Engineer: The target is a DNA-binding MarR family transcriptional regulator from Eubacteriales.

Target sequence: MTVAQFGVLEILYHKGDLRICDIIERTLSTGGNMTVVIDNLEKEGLVGRYSDPNDRRASLISITEKGKKLVEEIFPKHVENISEIFDVLSSEEKQSLIKLLKKVSGVEI

Starting nanobody, numbered sequentially along the chain: QVQLQESGGGLVQAGGSLRLSCAASGSIAGAIELTWYRQAPGKQREWVATMDRDGTLYYASSVEGRFTLSRDNAKNTVYLQMNSLKPEDTAVYYCNLLSPKGRYWGQGTQVTVSS

A model of the two together, with the target as the first chain:
């Protein structure tokens, strides 16, 4: 599983069903790359897509229960509060925090 | 547009059994997920059991070994067999269908387990 794939799962886990444009806005990815990421998650059964009842030309992306279980295995239930804490950060701020945490933990970038 | 109707709830003594049904007004054969949730008074809705697109079954740890999820595609119905019921299983049980056409919820059925 890639960082981009996990990022999509985490956002859907926390925020519920979203359109692709909403997912792009909340991640560090571009639209073209995001379509591929979502397609691969769907092939793995980690997300599903359905027609937006308010706009038939758009689809909503939903994390499946299989996808939720995977998120919870990587981040135990107490981590759900940590994800909410980071929601106040912009994409740039999240990137900066990741770099700082990797530096502090000794993880190579 | 698919409508879901839960039934089979009621009052049962601890250690007893109930079978919940969720009847769909349309086909469930193409479902991405068929899920039961429950909500006890004053608590958040919690996940109970799911059948995925491949027919793989997942259960919350609190119900595993006691509850069994199944479906009958000919009747467009999902079942939740609940055995060895406990007072903490008391809740309104909701059925959810995720399909390419939409996400649908039932209105819920009350399950009350007395000690």
């Amino acid at each position: 599983m890639t960082v981009a794939q996990f990022g999509v799962l985490e956002i859907l886990y926390h925020k519920g069903d979203l359109r692709i444009c909403d997912i792009i806005e909340r991640t560090l990815s571009t639209g073209g790359n995001m379509t591929v990421v979502i397609d691969n998650l769907e092939k793995e059964g980690l997300v599903g897509r359905y027609s937006d009842p308010n706009d038939r030309r758009a689809s909503l992306i939903s994390i499946t229960e299989k996808g939720k279980k995977l998120v919870e295995e990587i981040f135990p239930k107490h981590v759900e509060n940590i994800s909410e804490i980071f929601d106040v950060l912009s994409s740039e701020e999240k990137q900066s925090l990741i770099k700082l945490l990797k530096k502090v933990s000794g993880v190579e970038i | 547009q698919v409508q879901l109707q839960e039934s089979g709830g009621g009052l049962v003594q601890a250690g007893g059994s109930l079978r919940l049904s969720c009847a769909a007004s349309g086909s469930i054969a193409g479902a991405i997920e068929l899920t039961w949730y429950r909500q006890a008074p004053g608590k958040q809705r919690e996940w109970v059991a799911t059948m995925d697109r491949d027919g793989t079954l997942y259960y919350a740890s609190s119900v595993e070994g006691r509850f069994t999820l199944s479906r009958d595609n000919a009747k467009n119905t999902v079942y939740l067999q609940m055995n060895s019921l406990k007072p903490e299983d008391t809740a309104v049980y909701y059925c959810n269908l995720l399909s390419p056409k939409g996400r649908y919820w039932g209105q819920g059925t009350q399950v009350t387990v007395s000690s």

Analyst: All structures and binding effects here are computed and would need experimental confirmation.

Engineer: Does Y58I/R103N reduce the binder's affinity?

Analyst: No, predicted affinity stays about level, so the starting design remains the incumbent. In CDR2, I58 only grazes target K66, which the tyrosine packs against. In CDR3, N103 keeps contact with target Y50, trades arginine's salt bridge to target D17 for a hydrogen bond, and loses the bond to target S62. Binder L98 picks up packing there, which may compensate.

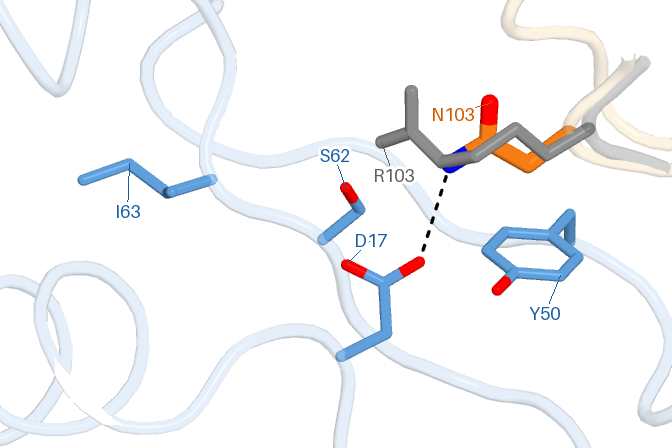
R103N beside target D17, Y50 and S62, with the old side chain gray, the new one orange and target residues blue. Each close-up shows one of several predicted models, with close polar atoms joined by dashes; the discussion ignores those that don't recur across predictions.

Engineer: Would you expect T50F to loosen the binder's hold?

Analyst: No, it is predicted to tighten it, and this variant becomes the incumbent. The CDR2 threonine packs against target E65 alone, while phenylalanine also reaches K66, plausibly covering the hydrocarbon stems of both. Binder D52 gains packing and a salt bridge with target K66, and binder E33 gains a hydrogen bond to that lysine's backbone.

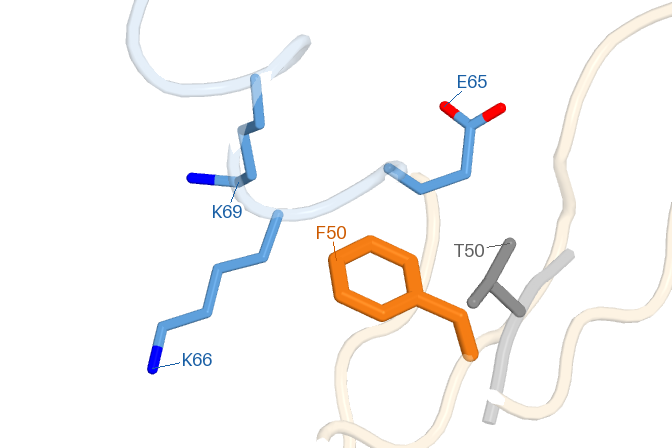
T50F with target E65, K66 and K69.

Engineer: Would I32W/F50S/G102L count as affinity-maturing?

Analyst: No, it sharply erodes predicted affinity. In CDR1, W32 keeps target G48 and adds contacts with E42 and the R49 backbone, while L102 in CDR3 only brushes the target. Binder S50 no longer reaches target K66, and binder D52 stops packing there. Losing the ring is a plausible cause, though the substitutions aren't separated.

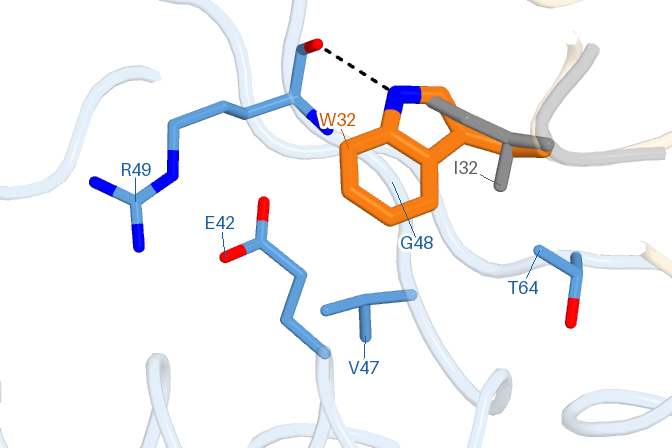
I32W with target E42, G48 and R49.

Engineer: True or false: F50K/R53E/K101Q would boost affinity.

Analyst: False; predicted affinity plunges, and no reliable binding mode emerges. The variant removes the binder's F50 ring and reverses the charge of its R53, which hydrogen-bonds to the backbone of target E42. A glutamate near that acidic residue could be repelled. Binder K101 has little contact to lose.

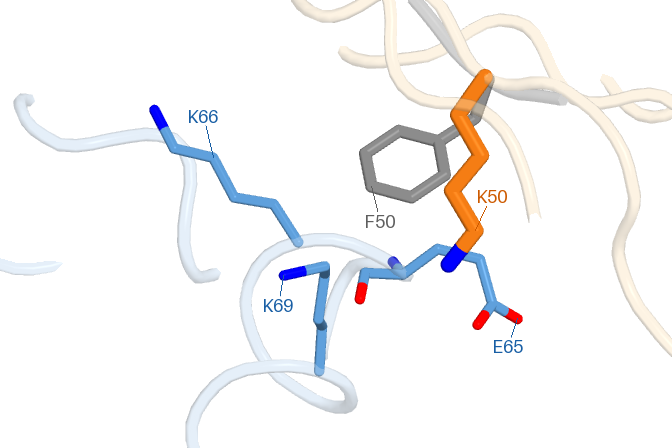
F50K overlaid on the earlier pose, with target E65, K66 and K69.

Engineer: Does D52Y reduce affinity?

Analyst: Yes, the predicted drop is large, and the binder's placement becomes uncertain. Its D52 packs against target K66 and pairs with the positive charge. A bulky, neutral tyrosine cannot form that salt bridge, which probably matters.

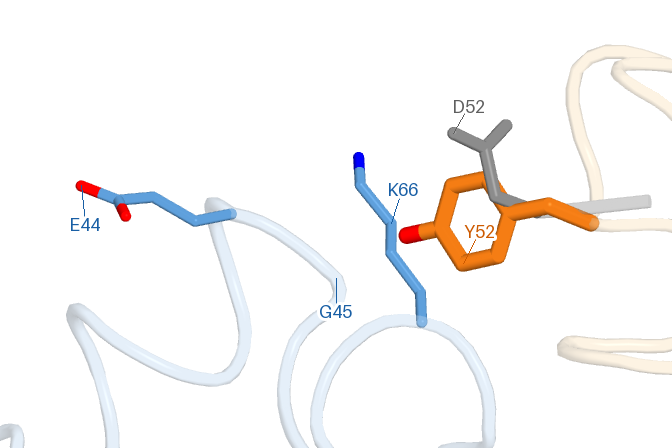
D52Y with target E44, G45 and K66.

Engineer: Would you expect I32L/S99P to loosen the hold?

Analyst: Yes, it loosens greatly in the prediction, leaving no dependable pose. Binder I32 rests on target G48, and leucine's different branching may fit less well. Binder S99 hardly meets the target, but proline could distort CDR3. Either could be responsible.

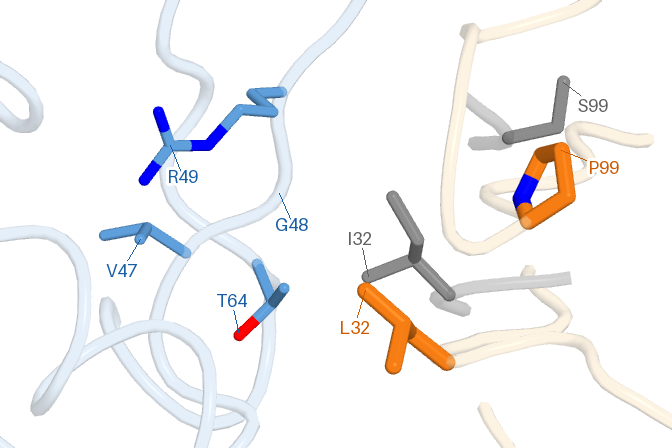
I32L/S99P with target V47, G48, R49 and T64.

Engineer: Would F50D mature affinity?

Analyst: No, computed affinity erodes badly. Aspartate keeps only the contact with target E65, putting like charges together. Target K66 also loses its links to binder E33 and D52, suggesting that the ring supports its neighbours' interactions.

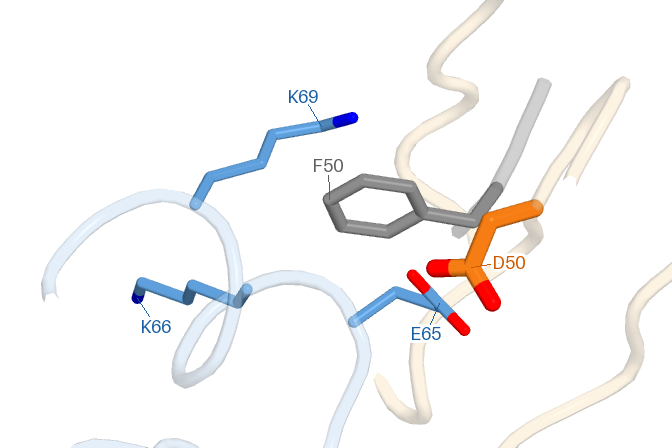
F50D with target E65, K66 and K69.

Engineer: True or false: E33I would boost affinity.

Analyst: False; predicted affinity falls steeply, with no convincing complex. This CDR1 glutamate packs against target T64 and E65 and hydrogen-bonds to the backbone of E65 and K66. Isoleucine's side chain cannot accept hydrogen bonds, so an anchor is probably lost.

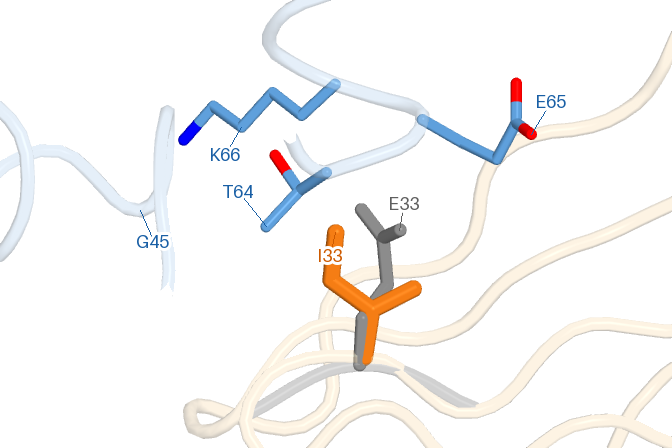
E33I overlaid on the earlier pose, with target T64, E65 and K66.

Engineer: Does P100G/G102D reduce affinity?

Analyst: Yes, it is predicted to reduce it severely, and the docking is unresolved. Binder P100 makes a backbone-to-backbone hydrogen bond with target S51. Glycine could make it too, but may leave CDR3 too flexible. Binder G102 only skims target Y50, though replacing it could also alter the loop.

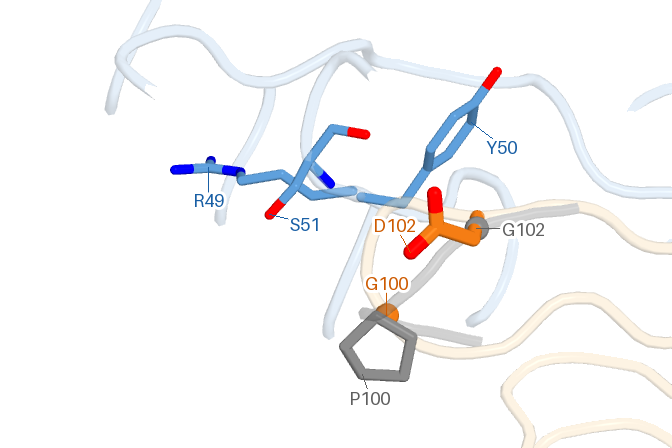
P100G/G102D overlaid on the earlier pose, with target R49, Y50 and S51.

Engineer: Would you expect I32T/D52E/G102E to loosen the hold?

Analyst: Yes, the modelled hold is far weaker, without a trustworthy pose. Threonine offers target G48 less hydrophobic surface, and binder E52 keeps its charge but may be too long to pair well with target K66. Binder E102 adds another charge to CDR3. Their individual effects are unknown.

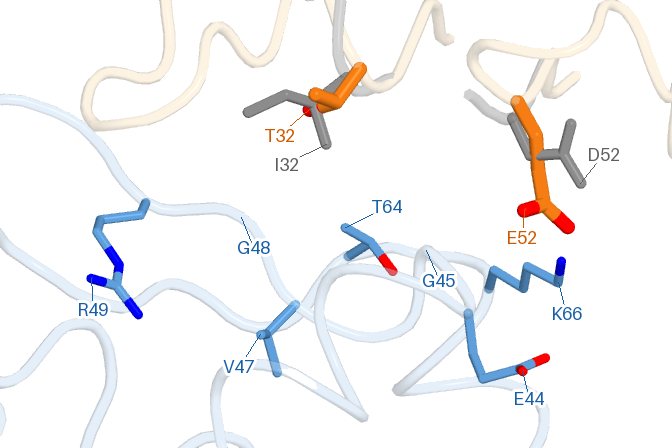
D52E and I32T overlaid on the earlier pose, with target G48, T64 and K66.

Engineer: Would G30D/L98F be considered affinity-maturing?

Analyst: Yes, it matures predicted affinity and becomes the incumbent. In CDR3, leucine packs against target Y50, whereas the broader phenylalanine also covers G48, S62 and T64. Binder position 30, in CDR1, makes no lasting contact either way. The wider packing might help, but this pair doesn't isolate it.

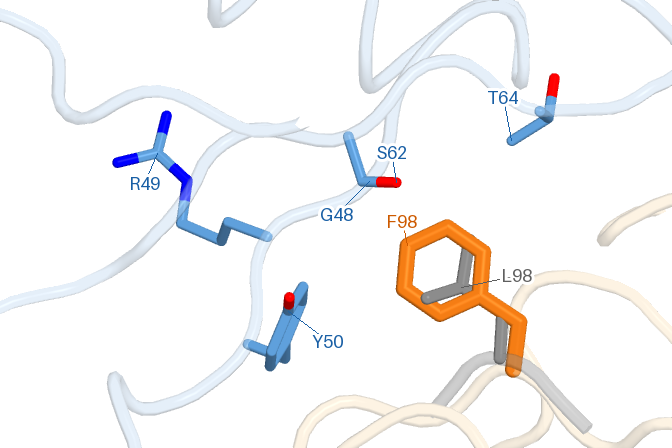
L98F with target G48, Y50, S62 and T64.

Engineer: True or false: R53N/D54S/R103K would boost affinity.

Analyst: True, predicted affinity goes up, and all three are carried forward. Binder R53 only grazes target E42 in the incumbent, while the shorter N53 hydrogen-bonds to the backbone of E42 and K43. Binder K103 keeps arginine's bond to target S62 and gives up one to the I63 backbone, gaining a salt bridge with D17 and packing on Y50. Binder position 54 has no steady contact before or after. The credit belongs to the set.

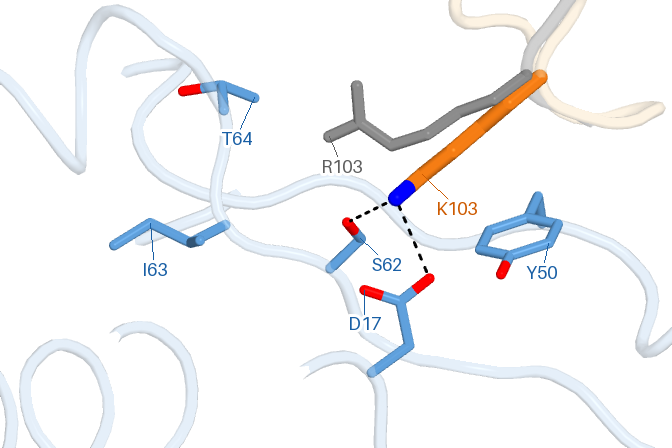
R103K with target D17, Y50, S62 and I63.

Engineer: Does F50R reduce affinity?

Analyst: Yes, by a wide predicted margin. Arginine might seem suited to target E65, but it only packs there, forming no salt bridge and missing K66. Binder Y37, D52 and N53 each lose a contact too. The ring's shape appears more useful than a charge.

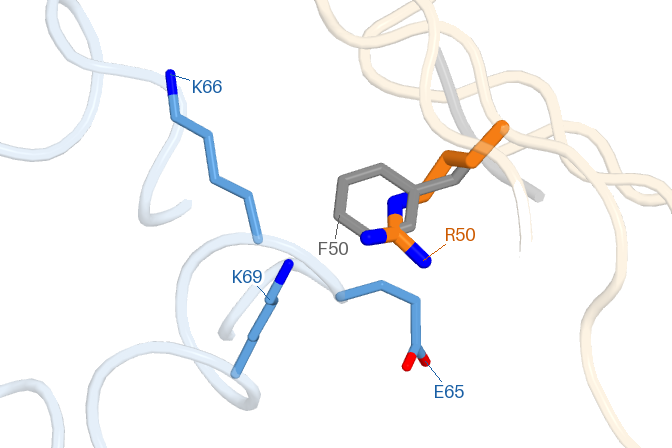
F50R with target E65, K66 and K69.

Engineer: Would you expect K103W to loosen the hold?

Analyst: Yes, the expected hold is much looser, and no clear pose remains. The binder's lysine engages target D17, Y50 and S62. Tryptophan lacks the charge and may be too bulky for that spot.

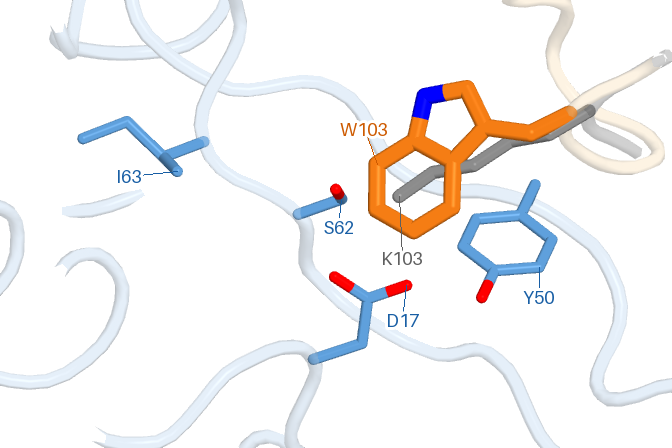
K103W overlaid on the earlier pose, with target D17, Y50 and S62.

Engineer: Would S99F be an affinity-maturing change?

Analyst: No, it erodes predicted affinity. Like serine, the ring barely reaches target R49 and Y50. Binder N53 loses its bond to target E42, and binder Y58 its packing on target K66. The local contacts don't explain those distant losses.

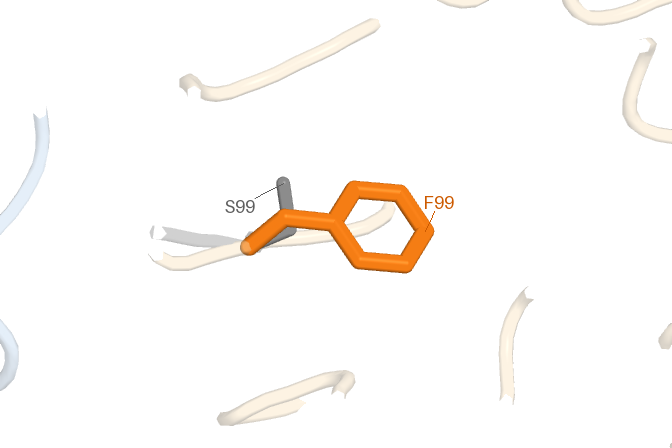
S99F, with no target residue close enough to draw.

Engineer: True or false: F98L would boost affinity.

Analyst: False; predicted affinity stays about level, and the incumbent keeps F98. Leucine retains only the packing on target Y50, and binder Y58 loses its packing on target K66. The ring's extra contacts therefore seem dispensable here, which cautions against crediting it for the earlier gain.

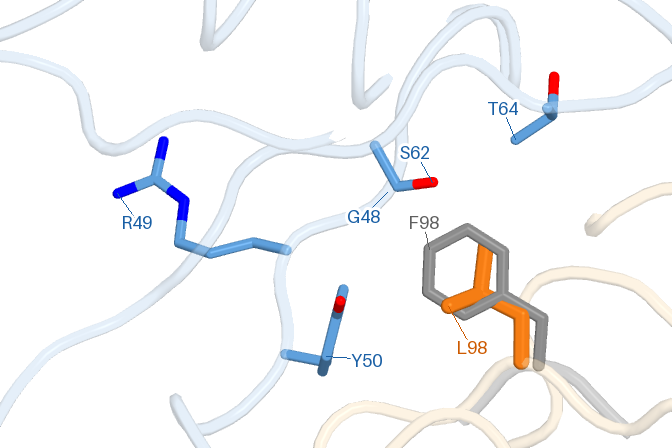
F98L with target G48, Y50, S62 and T64.

Engineer: Which design comes out best?

Analyst: The one carrying G30D/T50F/R53N/D54S/L98F/R103K. It is predicted to bind far better than the start, with a confidently modelled interface.

Its sequence is: QVQLQESGGGLVQAGGSLRLSCAASGSIADAIELTWYRQAPGKQREWVAFMDNSGTLYYASSVEGRFTLSRDNAKNTVYLQMNSLKPEDTAVYYCNLFSPKGKYWGQGTQVTVSS

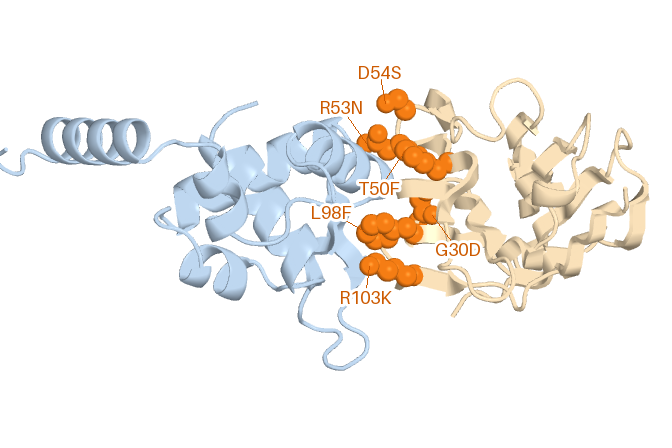
The final complex, with the target pale blue, the binder pale orange and the changed side chains as orange spheres.

Engineer: What does this target want from a binder?

Analyst: Around target E65 and K66, the predictions favor an aromatic ring at binder position 50, a short acid at 52 and a backbone-binding glutamate at 33, supported by Y37 and Y58. Around target Y50, they favor a hydrophobic residue at binder position 98, either phenylalanine or leucine, and a slender polar side chain at 103, with lysine reaching target D17 and S62. Binder I32, N53 and P100 complete the interface, though the evidence for them comes from combined substitutions.

The predictions argue against small or charged residues at binder position 50, a hydrophobic replacement at 33, and bulky rings at 52, 99 or 103. Every variant replacing binder G102 also fares poorly, but always alongside other changes.